Target, a GntR family transcriptional regulator from Gleimia (possibly one domain of it): MPFPANNTSFSKADFVYQQIQQEILSGELVPGDRLVLDRLARKYGVSAVPVREAIRRLEAQNLVDFTRNVGAVVTAVSQEDLLASFETLAVIEAYVTGISVQRLSDSEISEAEQLNEQMREVVKRNFSSQKFSELNARFHRLLASRCTNPRLAMHLQQEWDHHAIQRFSNHGYNLEWCVRSVAEHDEILKLIREREASHKIEAYCRAHNLRVIKQVNLQNSLES

Starting binder, an 86-residue minibinder: SKELEKLKKLVIEFLENKANFKLFQKIMKEAANTDDPKIVIDVYEFFEKEKKEFIKKYKKKGLDRTARLIEFRHLLFFYFILMQGY

The two are predicted to dock like this:
Amino acid sequence: MPFPANNTSFSKADFVYQQIQQEILSGELVPGDRLVLDRLARKYGVSAVPVREAIRRLEAQNLVDFTRNVGAVVTAVSQEDLLASFETLAVIEAYVTGISVQRLSDSEISEAEQLNEQMREVVKRNFSSQKFSELNARFHRLLASRCTNPRLAMHLQQEWDHHAIQRFSNHGYNLEWCVRSVAEHDEILKLIREREASHKIEAYCRAHNLRVIKQVNLQNSLES
Amino acid sequence: SKELEKLKKLVIEFLENKANFKLFQKIMKEAANTDDPKIVIDVYEFFEKEKKEFIKKYKKKGLDRTARLIEFRHLLFFYFILMQGY
Repeated sequence: MPFPANNTSFSKADFVYQQIQQEILSGELVPGDRLVLDRLARKYGVSAVPVREAIRRLEAQNLVDFTRNVGAVVTAVSQEDLLASFETLAVIEAYVTGISVQRLSDSEISEAEQLNEQMREVVKRNFSSQKFSELNARFHRLLASRCTNPRLAMHLQQEWDHHAIQRFSNHGYNLEWCVRSVAEHDEILKLIREREASHKIEAYCRAHNLRVIKQVNLQNSLES
Repeated sequence: SKELEKLKKLVIEFLENKANFKLFQKIMKEAANTDDPKIVIDVYEFFEKEKKEFIKKYKKKGLDRTARLIEFRHLLFFYFILMQGY
């Protein structure tokens, strides 16, 4: 779709970024496909500059690989790489959360509790996986928001960016697992209110983040 | 169960139709709404098992892009499962 000529409130790079993302979702672009800048520029009715900018954004989110002399290619990720990336995120986030929650104000803790109450309400009535996903992201980002180690904060943000592709499906959660997540969030909040040590909160968060990986591994083990 | 068999049929239809996007969306929607998370895991394992033959078939027909798309959709289903603990 060409960029609308009179749309000044929406950058050309944002437009190109969204179009490429949608083409990956729809299968018009497939992992391993080359992205040809001149062709994209003509397709979207823009110069090469916003196309290059959009591709840099996609590369930062691990949707595109840019290699000298090869150009831009839609990222192909193995199951092993994805699992390793998710384990890395789970471990880093748990550690950051454990130290961050020690610095949360009472009002920030109350905000996290209110987010979990909203998640509980979404689960109890007309379930929306999208709404749950939005609330869940806000909950975890709030808990991690008071990390004062800038290198840890940078690495966590990088891992969150690497997992931008998970926003892909809009069907990120099964209802019954969401019910469990809300209960686990209640336990995290209880540990925070009780002023438990960072390493204890980290351990619980890590177990929470990795529980489903363990369940999948048990199934594979039984079949091998 | 009825939910498991429905999802298995959708996976086969998806594989037979070159990893059709609307069929994938239907699979993901049904997986999100199933009553038992174990069904999601069982469907994932079924998908992993069945995709191997279809990938070979499509590659033999010169449809390598279709094979790559099947692998990508299977990977997205795996990621959907991973997110359930997050």

The site runs from target residues I24 to D33, across a largely hydrophobic helical surface including L82, L83 and F86, to the H171–W177 stretch and the helix bearing V216 and Q219. The binder faces it with helices 2, 3 and 4 and its tail. All structures and effects here are computed predictions for the interface, not measurements.

Each candidate mutates the parent, the best binder so far. Residues are the binder's unless assigned to the target.

## Candidate 1

P37->H, R65->F, L75->F and I81->S together have a strongly negative predicted effect. The model cannot place this binder reliably. In the parent, R65 pairs with target D33, P37 rests against target W177 and L75 against target V77, Q79 and L82. Lost charge and added bulk are both plausible causes.

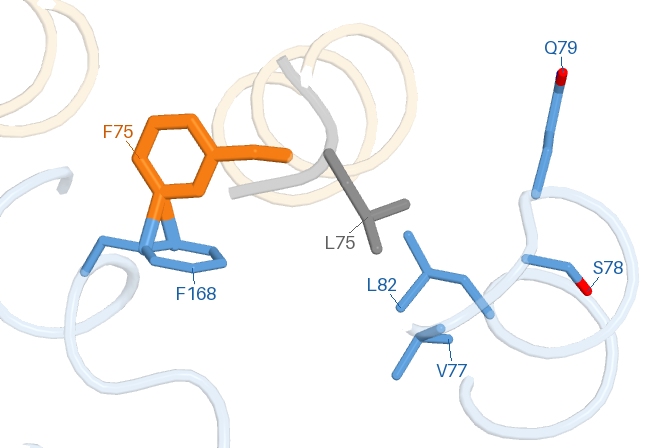
L75->F near target V77, Q79 and L82, with the old side chain gray, the new one orange and target residues blue. In every panel, a dashed line is a polar contact in that particular model; the description keeps to bonds found in a majority of the models.

## Candidate 2

A31->E with R65->K is expected to hurt badly. No dependable pose emerges. Lysine preserves the charge facing target D33, whereas glutamate adds bulk and charge where the backbone of A31 hydrogen-bonds to target N174. That suggests A31->E is the more disruptive mutation.

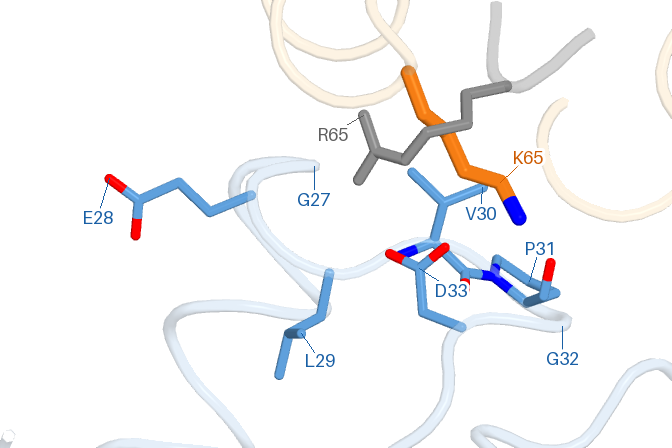
R65->K, overlaid on the parent's pose, near target E28, V30 and D33.

## Candidate 3

With K29->S, L75->N, F78->H and Y79->S, the binder is far less likely to bind, by the model. Its placement is uncertain. L75, F78 and Y79 lie over the region around target L82 and L83, and making them all more polar probably suits those leucines poorly.

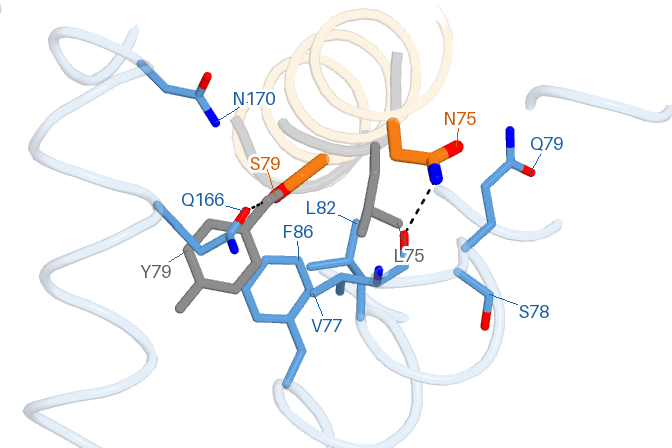
Y79->S and L75->N beside target V77, L82 and Q166.

## Candidate 4

F21->S with E45->A is predicted to be harmless, though no improvement. Position 21 trades contact with target L25 and S26 for a hydrogen bond to target E28. A45 gives up a hydrogen bond to target Q219 but removes a negative charge near target E223. These changes may offset each other, and the parent stays.

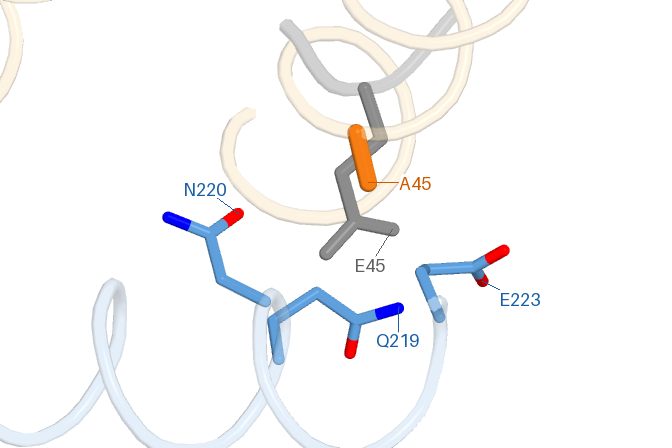
E45->A facing target Q219 and E223.

## Candidate 5

The modelled interaction gets stronger with F78->L and Q84->S. L78 keeps the contacts with target Q79, L83 and V216 and adds target L82. S84 loses the hydrogen bond to target G172 but retains the one to the backbone of target N174, while I81 settles against target W177. Smaller side chains may let helix 4 seat better, though neither mutation is tested alone. Both carry forward in the new parent.

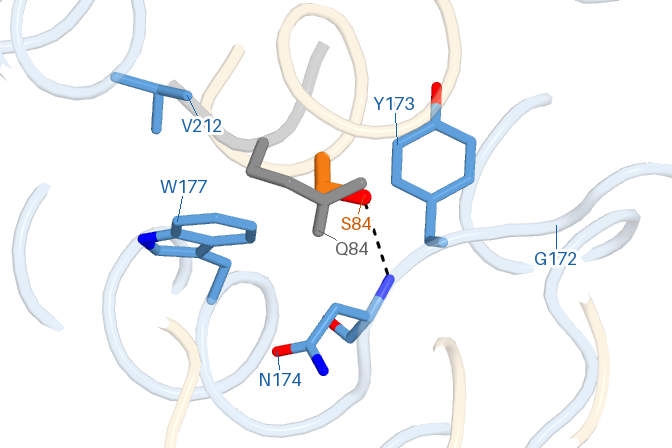
Q84->S beside target G172, N174 and W177.

## Candidate 6

V40->S, D42->L, H74->D and L78->I are predicted to be very harmful as a set. No trustworthy complex results. The parent's V40 contacts target W177, D42 hydrogen-bonds to target Q219, and L78 meets target L82 and L83. Swapping polar and nonpolar character at 40 and 42 could be responsible, as could isoleucine's different branching.

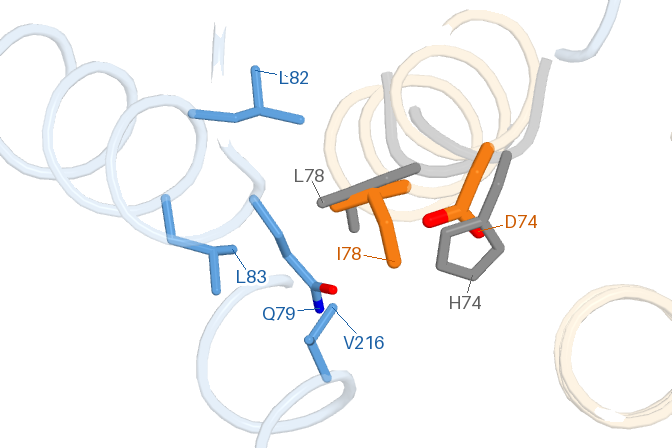
L78->I and H74->D near target Q79, L82 and L83.

## Candidate 7

R68->K and S84->F make the modelled interaction much weaker. K68 touches target V30 but loses arginine's salt bridge to target D33 and hydrogen bond to the backbone of target P31. F84 spreads over target G172 to N174 without serine's hydrogen bond, and V40 and I41 lose target W177. The ring may crowd this corner, and lysine may lack the reach needed at 68.

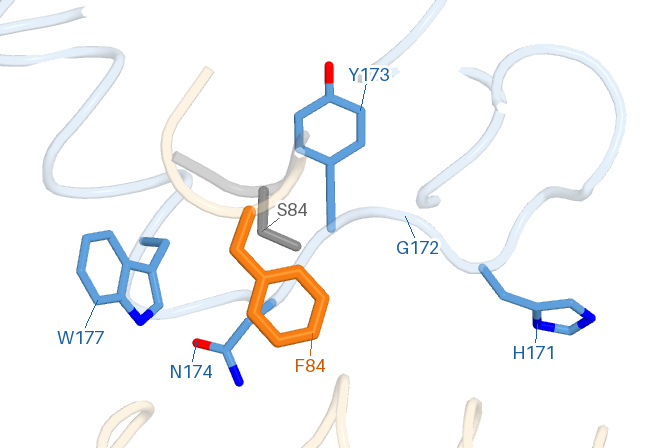
S84->F against target G172, Y173, N174 and W177.

## Candidate 8

The predicted effect of K38->R, R65->E, I81->M and L82->I is sharply negative. The binding arrangement is unresolved. Glutamate at 65 would put a like charge beside target D33, and isoleucine could disturb the fit of binder L82 against target F86 and I213.

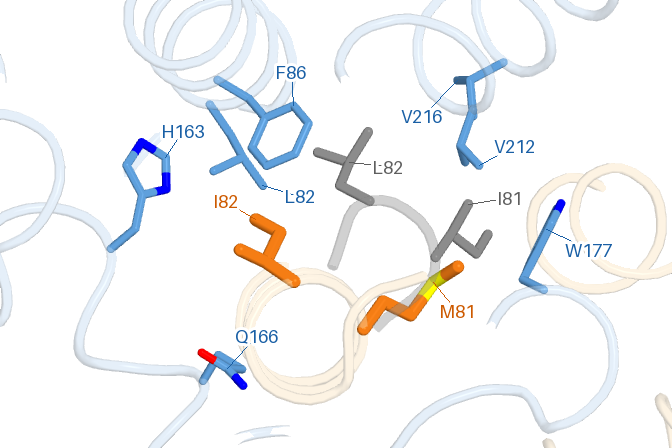
L82->I and I81->M, overlaid on the parent's pose, near target F86, W177 and V216.

## Candidate 9

K38->E, R65->Q, F72->S and M83->V leave the binder much less likely to bind, by the model. Its position cannot be trusted. Glutamine cannot form a salt bridge with target D33, and serine removes the ring covering target I24, P31 and I165. Either loss could matter, as could shortening M83 beside target F86.

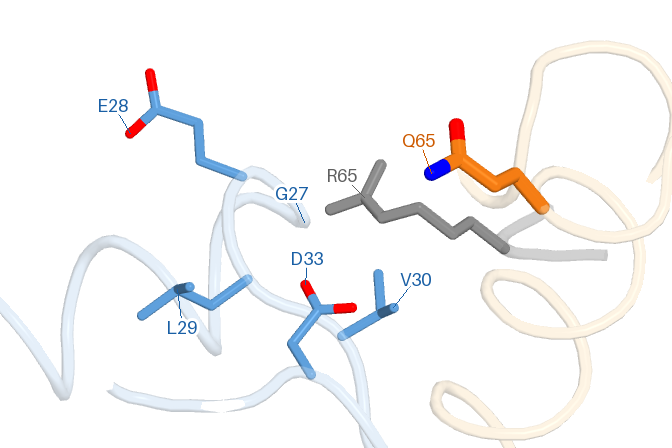
R65->Q, overlaid on the parent's pose, near target E28, V30 and D33.

## Candidate 10

K38->N, I41->S, H74->S and F80->I are expected to hurt. S41 hydrogen-bonds to target Q215 but leaves target W177, as does V40. I80 touches target S169 and G172, giving up target Y173 and N174. Reduced nonpolar cover here is a likely cost, since positions 38 and 74 only graze the target in the parent.

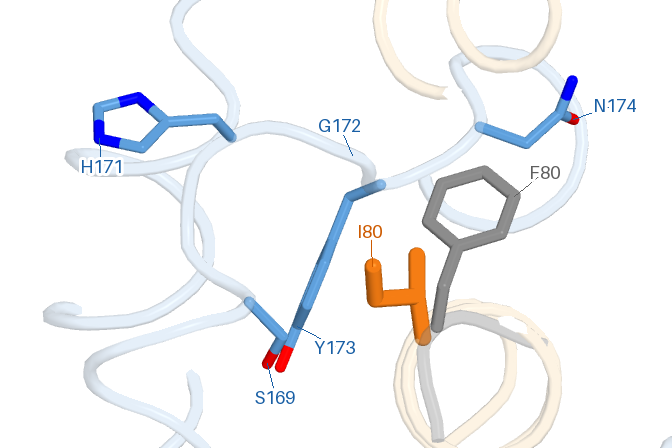
F80->I near target S169, G172 and Y173.

## Candidate 11

R65->P with L69->V is predicted to do severe harm. The model finds no convincing placement. Proline removes the charge facing target D33 and may distort helix 4, while valine has less reach than L69 toward target G27 and V30.

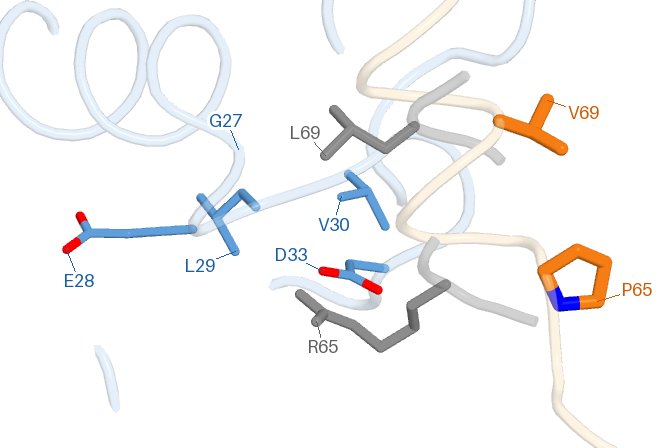
R65->P and L69->V, overlaid on the parent's pose, near target G27, V30 and D33.

## Candidate 12

The modelled interaction weakens greatly with E45->V, R68->M, F80->M and I81->L. The pose is too uncertain to read. Methionine cannot replace the salt bridge from R68 to target D33, and position 80 loses its ring against target Y173. Both are reasonable suspects.

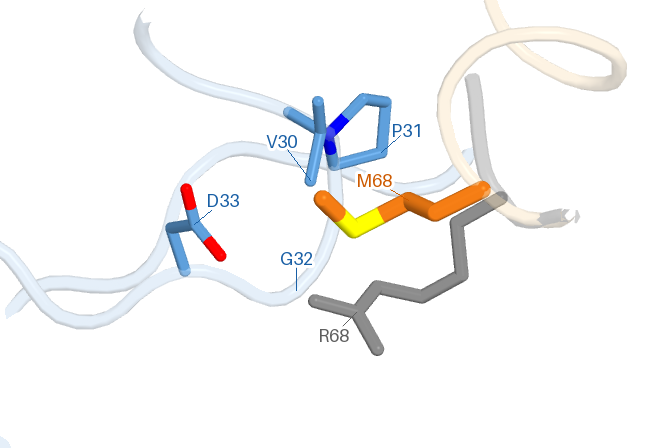
R68->M, overlaid on the parent's pose, beside target P31 and D33.

## Candidate 13

F21->D, F24->L, K38->L and F72->M have a large negative predicted effect. Positions 21 and 24 lose their hold on target L25, S26 and H171. M72 keeps target P31 and gains F168, but loses I24 and I165. Since F21 is also absent from the neutral candidate 4, losing that ring alone seems an insufficient explanation. The new negative charge or the other lost rings may matter more.

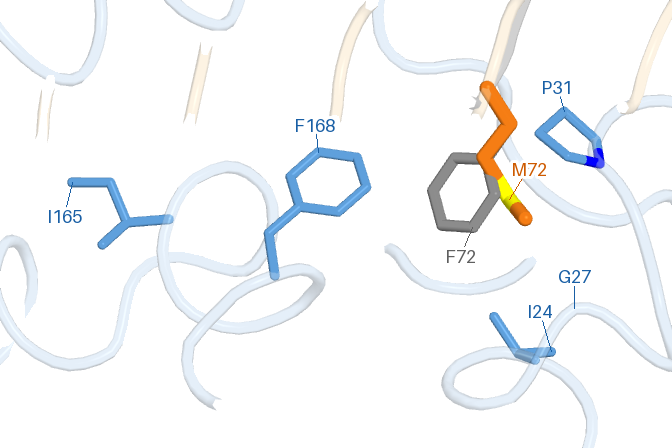
F72->M among target I24, P31, I165 and F168.

## Candidate 14

D42->N and Y44->Q are expected to hurt considerably. No reliable arrangement is found. In the parent, D42 hydrogen-bonds to target Q219 and Y44 to target Q79. Both replacements can still form hydrogen bonds, so the contacts do not readily explain an effect this large.

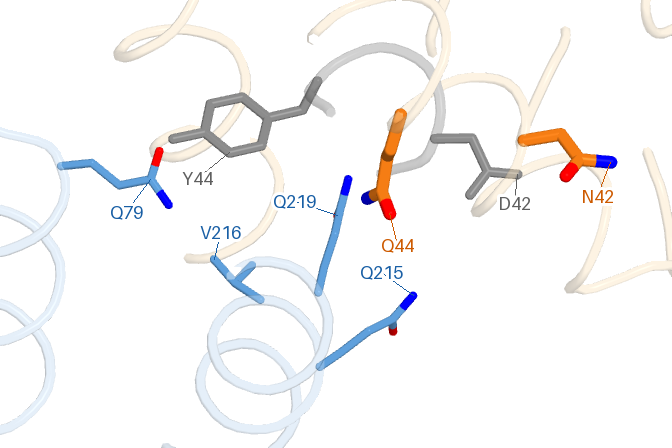
Y44->Q and D42->N near target Q79 and Q219.

## Candidate 15

I41->L, R65->K, Y79->A and Y86->M are together predicted to be helpful. L41 stays on target W177. K65 preserves arginine's contacts, including the salt bridge to target D33, which points further toward A31->E as the problem in candidate 2.

A79 touches target Q166 and gives up the hydrogen bond to target H163. M86 loses tyrosine's hydrogen bonds to target E93 and W160, but lies against target F86, L89 and A90, with its backbone bonded to target N136 and H140. Flexible methionine may suit this nonpolar pocket, although no single mutation can be credited. All four are kept.

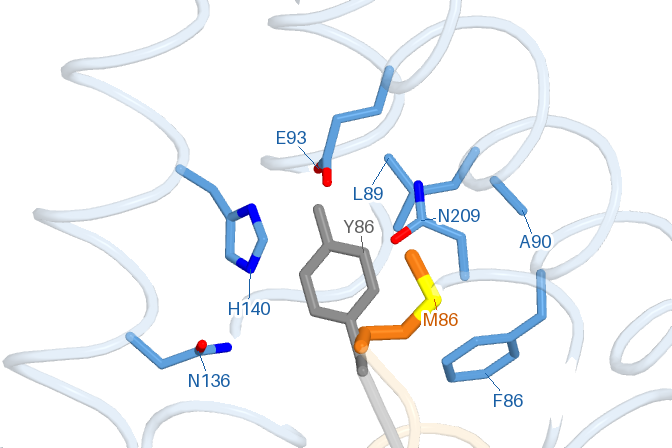
Y86->M among target F86, L89, A90 and E93.

## The resulting design

Candidate 15 is the best overall, with a confidently modelled interface and a better predicted interaction than the start. It carries I41->L, R65->K, F78->L, Y79->A, Q84->S and Y86->M.

Final sequence: SKELEKLKKLVIEFLENKANFKLFQKIMKEAANTDDPKIVLDVYEFFEKEKKEFIKKYKKKGLDKTARLIEFRHLLFLAFILMSGM

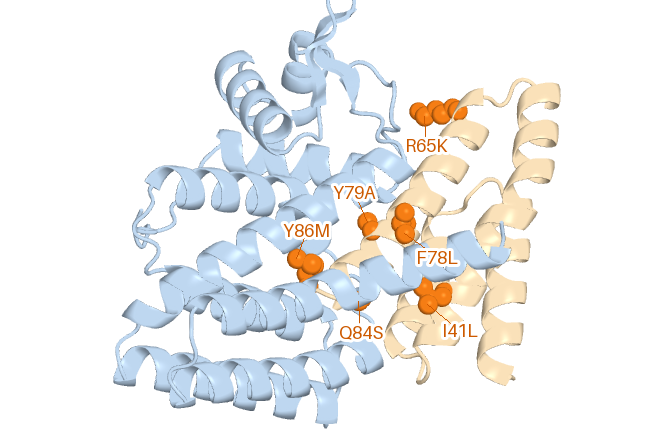
The whole final complex, with the target pale blue, the binder pale orange and side chains that differ from the start as orange spheres.

## What this target wants

The predictions favor positive charge facing target D33, with lysine or arginine at binder position 65 and arginine at 68. Nearby, they favor L69 and an aromatic F72 over target V30, I24 and P31. Along helix 4 and the tail, L75, L78, L82, M83 and M86 supply nonpolar cover for the surface around target L82, L83 and F86, while alanine suffices at 79.

Around target H171 to W177, the favored arrangement has nonpolar residues at 37, 40, 41 and 81, a ring at 80, a small hydrogen-bonding residue at 84, and the backbone near A31 close to the target. D42 and Y44 are best retained, whereas 21 and 45 appear more tolerant.

The predictions disfavor removing the charge at 65 or 68, making the hydrophobic face polar, and adding bulk at 31 or 84. Because every candidate combines mutations, these preferences for individual positions remain inferences.